Q: The target is a heterokaryon incompatibility domain-containing protein from leotiomyceta, and the binder is a 91-residue minibinder.
Target sequence: MSFKYDTLDPNQRQIRLLSIHRSIVGRGPIHCSLHTVSLDDSPEFEAISYVWGTEDATEHIFLDGNAFYVKPNVAKALYQLRRKSRRRIVWVDTICINQCDIDERNTQVPLMATIYTTAD
Starting binder, the first current lead: RAWAAVVPIAGFPVVVVDRDGQYRVMVYHQNRPSPAGAVLSDDPRVRVRLADGQRIDVVFSVDADGRRVATVEYFDARGRLVERRTAREPQ

A model of the two together, with the target as the first chain:
């Protein structure tokens, strides 16, 4: 079974947010889940900043229980954000936007100004 | 506090972000969701190299009214400045 994106409703200003699960022992693979919210509901989240590189997406995380491949610098950022005691809610374009769906990109990119100004 | 804008230039959607002096510029393709180029920098003068020698330059500044400004310039494959757009943080 592989990860599949749910459809976003562009008429409701929906975005996906990534919940980075806590790791009580402070180690082990990254486990995350995605959930859909409307920007109109004033969601709380952080926007991840990272340096774009030329490296391939060779690192894996578990997204909704499935292997999902990300660039090493994205994986590093997720490990640095993960906590022992609580989850972290973040937005990152390479995960939160379906990279294979042009129609979704065309509705999500115009929202990015709001996403970055709304993020903690 | 973060400021961001979407600046269409030369057929590219360009997202510019100023987060307390950390600048991010993402240039997208019309036909792919991922960026055609992206840079994260502490320098307000950002250059994003694109395919075939094309380039998007962004200069972040502050105008006389204290509003943040992003000036976006597109250079074609021959290095010619073809188009310029300006985005301003609203009052």
């Amino acid at each position: 079974m592989s990860f599949k994106y749910d459809t976003l409703d562009p008429n409701q200003r929906q975005i996906r947010l990534l919940s980075i699960h806590r790791s009580i022992v402070g180690r082990g693979p990254i486990h995350c889940s995605l959930h859909t919210v409307s920007l109109d509901d004033s969601p709380e989240f952080e926007a991840i900043s990272y340096v774009w590189g030329t490296e391939d997406a060779t690192e894996h995380i578990f997204l909704d229980g499935n292997a999902f491949y990300v660039k090493p610098n994205v994986a590093k950022a997720l490990y640095q954000l993960r906590r022992k005691s609580r989850r972290r809610i973040v937005w990152v374009d390479t995960i939160c936007i379906n990279q294979c769906d042009i129609d979704e990109r065309n509705t999500q990119v115009p929202l990015m100004a709001t996403i970055y100004t709304t993020a903690d | 506090r973060a400021w961001a804008a979407v600046v269409p230039i030369a057929g590219f959607p360009v997202v510019v972000v100023d987060r307390d002096g950390q600048y991010r510029v993402m240039v997208y393709h019309q036909n792919r969701p991922s960026p055609a180029g992206a840079v994260l920098s502490d320098d307000p003068r950002v250059r994003v190299r694109l395919a075939d020698g094309q380039r998007i330059d962004v200069v972040f500044s502050v105008d006389a009214d204290g509003r943040r400004v992003a000036t976006v310039e597109y250079f074609d494959a021959r290095g010619r400045l073809v188009e310029r757009r300006t985005a301003r943080e609203p009052q």
How should I read what you say about binding?

A: As computational prediction throughout: the structures and the binding effects are all modelled, and none has been measured.

Q: The first mutant carries Ala4Ser. Ala4 is on the binder's first strand and packs against the target's Ala113. Tell me whether this mutation affects how the binder binds the target.

A: It seems to: predicted binding weakens greatly, so the current lead stays as it is. The model no longer places Ser4 against the target with any confidence. A likely reason is that serine puts a polar hydroxyl where a small nonpolar side chain had met another alanine.

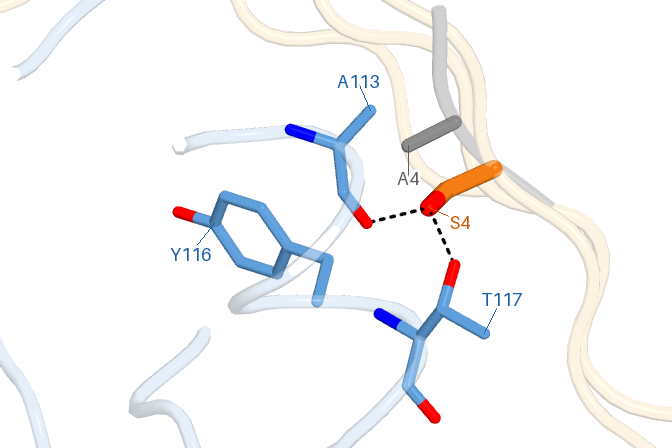
Ala4Ser, with the old side chain in gray, the new one in orange and the target's Ala113, Tyr116 and Thr117 in blue. Here and below, any dashes link polar atoms that lie close in one sampled model; the description keeps to bonds found in a majority of the models.

Q: Next, a double mutant in a binder loop, Pro33Tyr with Ser34His. Pro33 packs on the target's Gln99 and Arg105, while Ser34 hydrogen-bonds to Gln99 through its backbone. Does the pair make the binder stick better to the target?

A: No, predicted binding stays roughly where it was, and the lead is unchanged. Tyr33 now lies against Gln99, Cys100 and Ile102 and hydrogen-bonds to the backbone of Cys100; His34 packs on Trp52 but loses the bond to Gln99. Perhaps the gains and losses offset each other.

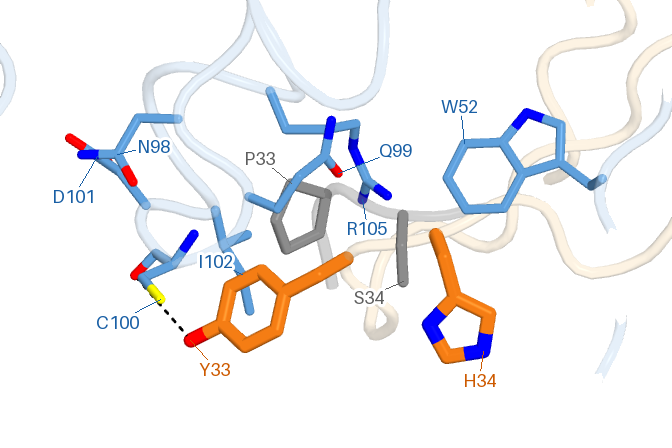
Pro33Tyr and Ser34His near the target's Trp52, Gln99, Cys100, Ile102 and Arg105.

Q: Pro35Arg is in the same loop, where Pro35 packs on the target's Trp52. Could you say whether the binder attaches better after this mutation than before?

A: Yes, it is predicted to attach better, and Arg35 joins the current lead. Arg35 forms a salt bridge with the target's Asp93 and both packs on and hydrogen-bonds to Tyr50. Opposite charges probably explain the gain, which comes even though Gln30 loses its backbone hydrogen bond to Arg105.

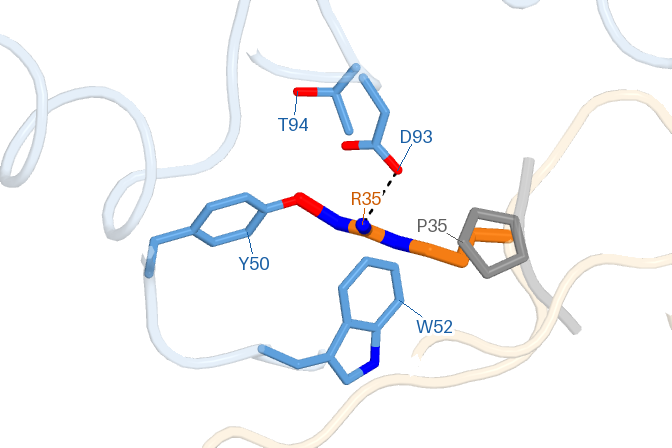
Pro35Arg beside the target's Tyr50, Trp52 and Asp93.

Q: On that new lead, does His29Gln help or hurt? His29 is a loop residue whose backbone hydrogen-bonds to the target's Arg105.

A: It hurts, according to the prediction, and His29 stays. Gln29 keeps the same backbone bond, and Gln30 regains one to Arg105, while the binder's Tyr28 no longer packs on that arginine. These small shifts don't clearly explain the loss.

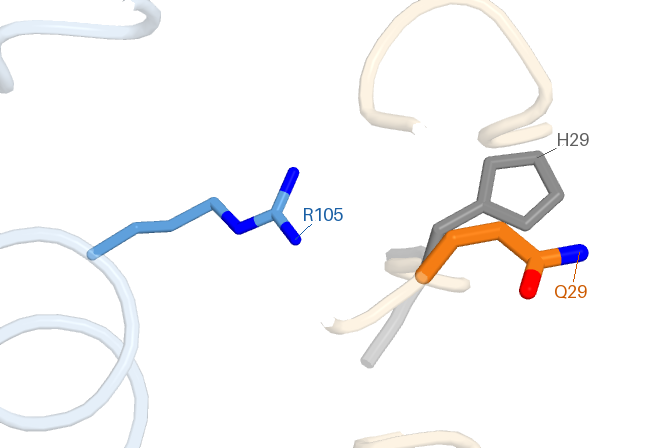
His29Gln at the target's Arg105.

Q: State whether Arg19Lys is favourable or unfavourable for binding. Arg19 is on the second strand, and its side chain hydrogen-bonds to the backbone of the target's Tyr116.

A: Neither; it looks neutral in the prediction, and Arg19 is kept. Lys19 hydrogen-bonds to the backbone of Asp120 instead. Both side chains are long and positively charged, which may be why one can stand in for the other.

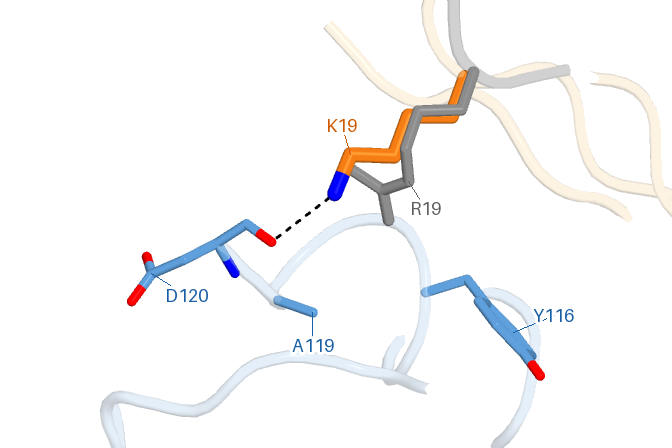
Arg19Lys near the target's Tyr116, Ala119 and Asp120.

Q: Another double mutant: Gln30Met with Pro33Ala. In the lead, Gln30 only grazes the target's Ile102 and Arg105, and Pro33 packs on Gln99 and Cys100. Does the pair affect how the binder binds?

A: It doesn't appear to; predicted binding is about the same and the lead stands. Met30 makes the same slight contacts as Gln30. Ala33 still packs on Gln99, and touches Arg105 rather than Cys100. With so little contact changed, a neutral result is unsurprising.

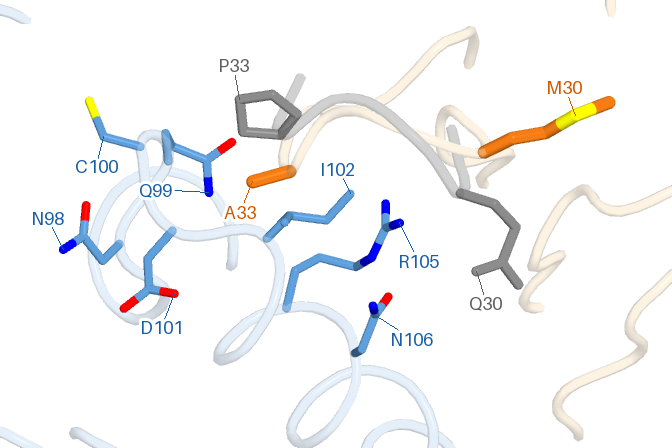
Gln30Met and Pro33Ala near the target's Gln99, Cys100, Ile102 and Arg105.

Q: Now Arg19Phe together with Ala38Leu. Arg19 still bonds to the backbone of Tyr116, and Ala38, on the fourth strand, packs on the target's Trp52. Does this mutant stick better?

A: No, the pair is predicted to make binding worse, and neither mutation is carried forward. Phe19 packs on Tyr116 but can't replace the side-chain hydrogen bond, a plausible part of the loss. Leu38 still packs on Trp52, and Leu40 gains contact with Val51. The two mutations came together, so their shares can't be separated here.

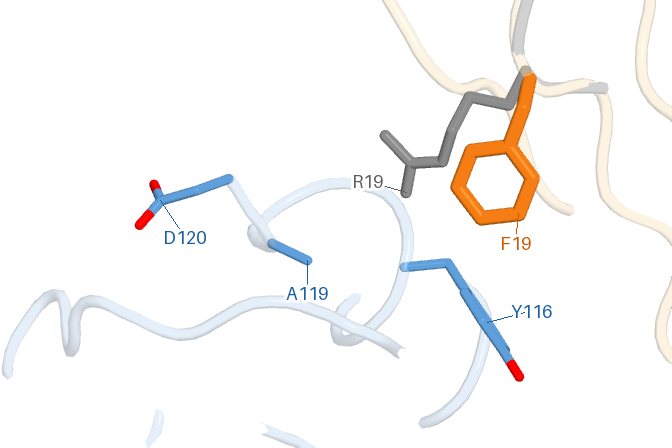
Arg19Phe beside the target's Tyr116, Ala119 and Asp120.

Q: What about Arg1Leu with Gln22Met? Arg1, in the loop at the start of the chain, has no steady contact with the target; Gln22, on the third strand, just brushes Ser49. Does the binder attach better afterwards?

A: No, about as before, by the model's estimate, and the lead is unchanged. Neither Leu1 nor Met22 holds a steady contact with the target. Side chains that contribute so little to the interface can probably change without much effect.

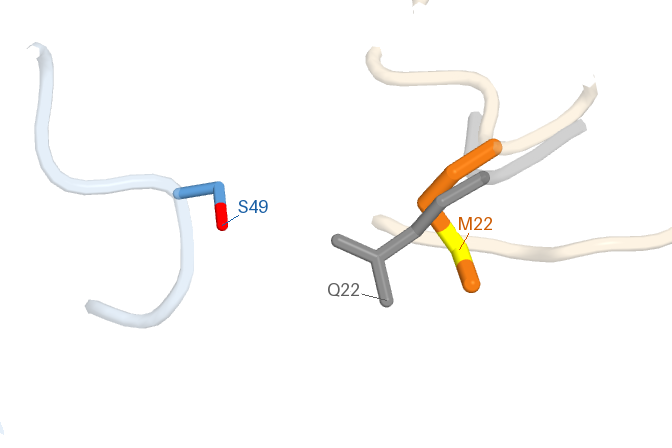
Gln22Met near the target's Ser49.

Q: Arg24His is also on the third strand. Arg24 hydrogen-bonds to the target's Ser49 and packs on both Ser49 and Tyr116. Does the mutation help or hurt?

A: It helps, in the prediction, and His24 enters the current lead. His24 keeps the bond and the packing at Ser49 but gives up Tyr116. Meanwhile the binder's Arg19 turns from Tyr116 to hydrogen-bond with Ser49 and the backbone of Ala47. The smaller, less strongly charged histidine may leave Arg19 room to do so.

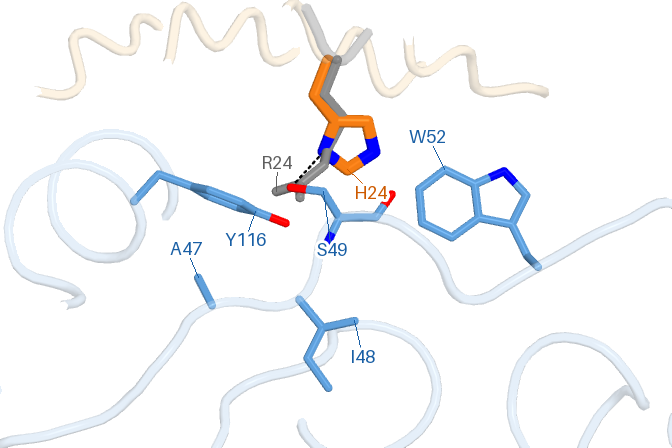
Arg24His near the target's Ala47, Ser49 and Tyr116.

Q: With Arg19 now bonded to Ser49 and the backbone of Ala47, state whether Arg19Leu is favourable or unfavourable.

A: Unfavourable, as predicted, so Arg19 remains. Leu19 merely skims Ser49, and both hydrogen bonds are gone. Leucine's nonpolar side chain can't form them, which is the likely reason.

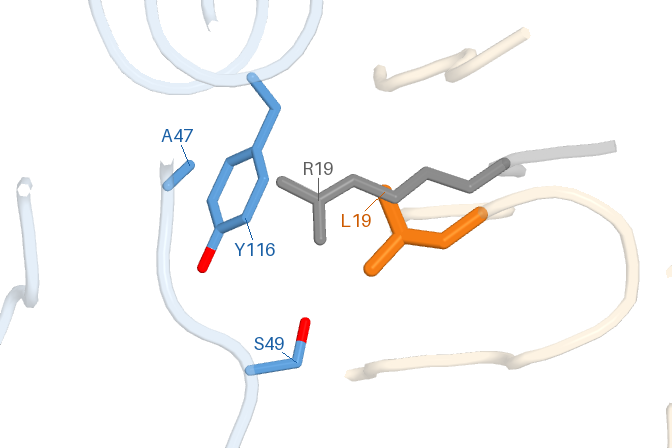
Arg19Leu near the target's Ala47, Ser49 and Tyr116.

Q: Val6Gln is on the first strand, where Val6 packs on the target's Val109 and Pro110. Does it affect how the binder binds?

A: It doesn't appear to, going by the prediction, and Val6 is kept. Gln6 still packs on Pro110 but loses Val109. The contact that remains may be enough to offset the more polar side chain.

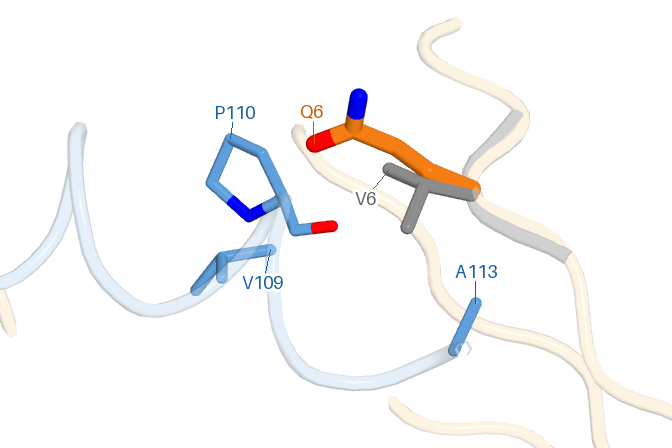
Val6Gln beside the target's Val109, Pro110 and Ala113.

Q: Does Arg32Tyr make the binder stick better? Arg32 is in the loop and hydrogen-bonds to the target's Arg105 through its backbone.

A: No, predicted binding stays roughly where it was, and Arg32 stays in the lead. Tyr32 makes the same backbone bond. Because the side chain isn't what forms it, replacing that side chain probably costs little.

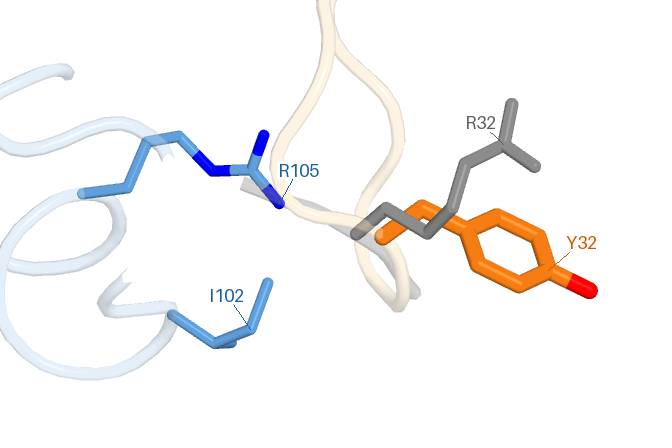
Arg32Tyr near the target's Ile102 and Arg105.

Q: And Arg32Gln, with the same backbone bond at stake: does the binder attach better than before?

A: No, about as before in the model, and the lead is unchanged. Gln32 also keeps the backbone bond to Arg105. Losing the positive charge seems not to matter here.

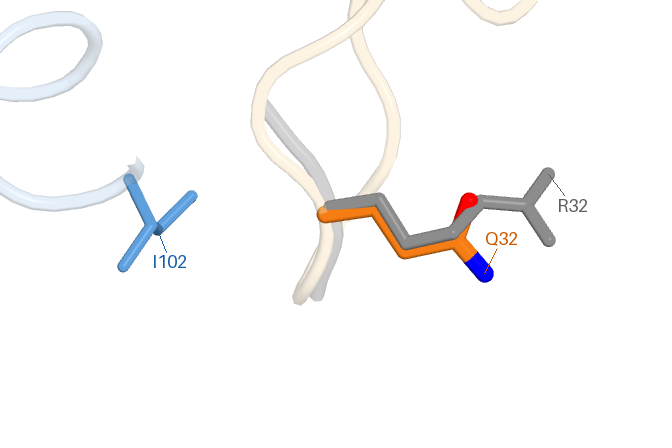
Arg32Gln near the target's Ile102.

Q: Arg32Asn puts a shorter polar side chain at that position, again starting from the backbone bond to Arg105. Does it help or hurt?

A: Neither, by prediction; Arg32 stays. Asn32 preserves the bond too, which again suggests that the backbone matters more here than the side chain.

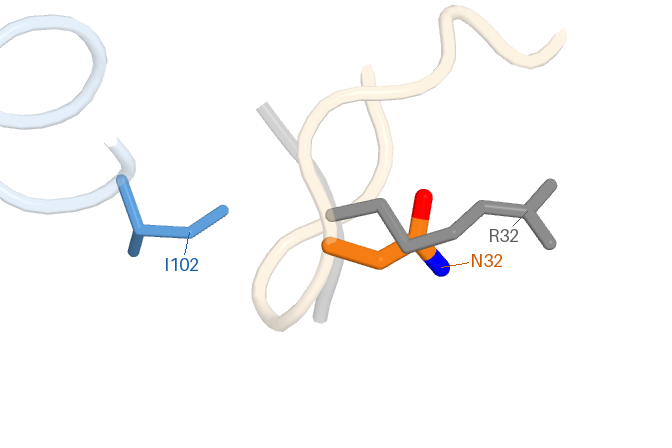
Arg32Asn near the target's Ile102.

Q: Back on the first strand, state whether Val6Ile is favourable or unfavourable. Val6 packs on Val109 and Pro110.

A: Neither; it looks neutral in the prediction, and the lead keeps Val6. Ile6 packs on Pro110 and Ala113 instead of Val109. One nonpolar contact seems to be traded for another.

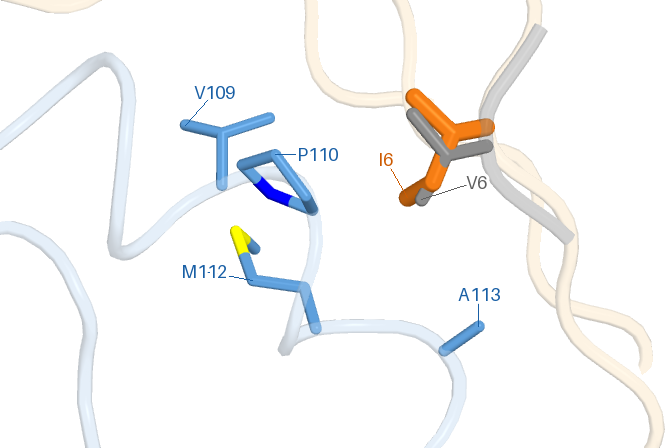
Val6Ile beside the target's Val109, Pro110 and Ala113.

Q: Then Gln30Arg with Pro33Ala. Gln30 lightly touches Arg105, while Pro33 packs on Gln99, Cys100, Asp101 and Ile102. Does the pair affect how the binder binds?

A: It seems to: predicted binding improves, and both mutations join the lead. Arg30 makes only slight contact with Ile102 and Arg105, and Ala33 packs on Gln99 and Arg105. These contacts don't explain the gain. Ala33 with Met30 was neutral earlier, which hints at Arg30, but the lead was different then, so the credit stays unsettled.

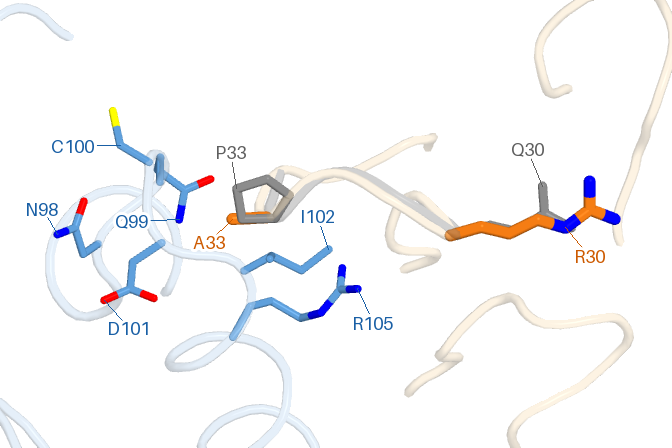
Gln30Arg and Pro33Ala near the target's Gln99, Cys100, Asp101, Ile102 and Arg105.

Q: Which design is best overall?

A: This last one, with Arg24His, Gln30Arg, Pro33Ala and Pro35Arg. It is predicted to bind far better than the starting binder.
Final binder: RAWAAVVPIAGFPVVVVDRDGQYHVMVYHRNRASRAGAVLSDDPRVRVRLADGQRIDVVFSVDADGRRVATVEYFDARGRLVERRTAREPQ

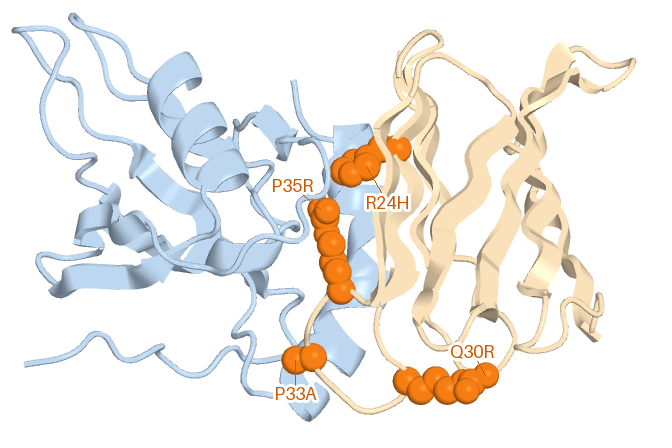
The whole final complex, with the target in pale blue, the binder in pale orange and the side chains that differ from the start as orange spheres.

Q: So what does this target want from a binder?

A: The predictions favor a nonpolar strand face against the target's helices. Val6, Val15, Val17, Met26 and Tyr28 meet Val109, Pro110, Met112 and Tyr116, and Ala4 meets Ala113. Keep position 4 small and nonpolar, since serine there is predicted to be very costly. Position 6 is more forgiving: valine, isoleucine and glutamine come out alike.

At position 19, a long, positively charged side chain that can hydrogen-bond is favored. Arginine and lysine look equivalent, leucine is worse, and phenylalanine was worse too, though only tested alongside Ala38Leu. Histidine is preferred to arginine at position 24, beside Ser49. At position 35, arginine suits the negative charge of Asp93 better than proline does.

In the loop facing Arg105, His29 is better kept than changed to glutamine, for reasons the contacts leave unclear. Position 32 accepts varied side chains while its backbone bond persists. Arg30 with Ala33 is favored as a pair, without proof of which matters more. Above all, avoid polar groups at position 4 and nonpolar replacements for Arg19.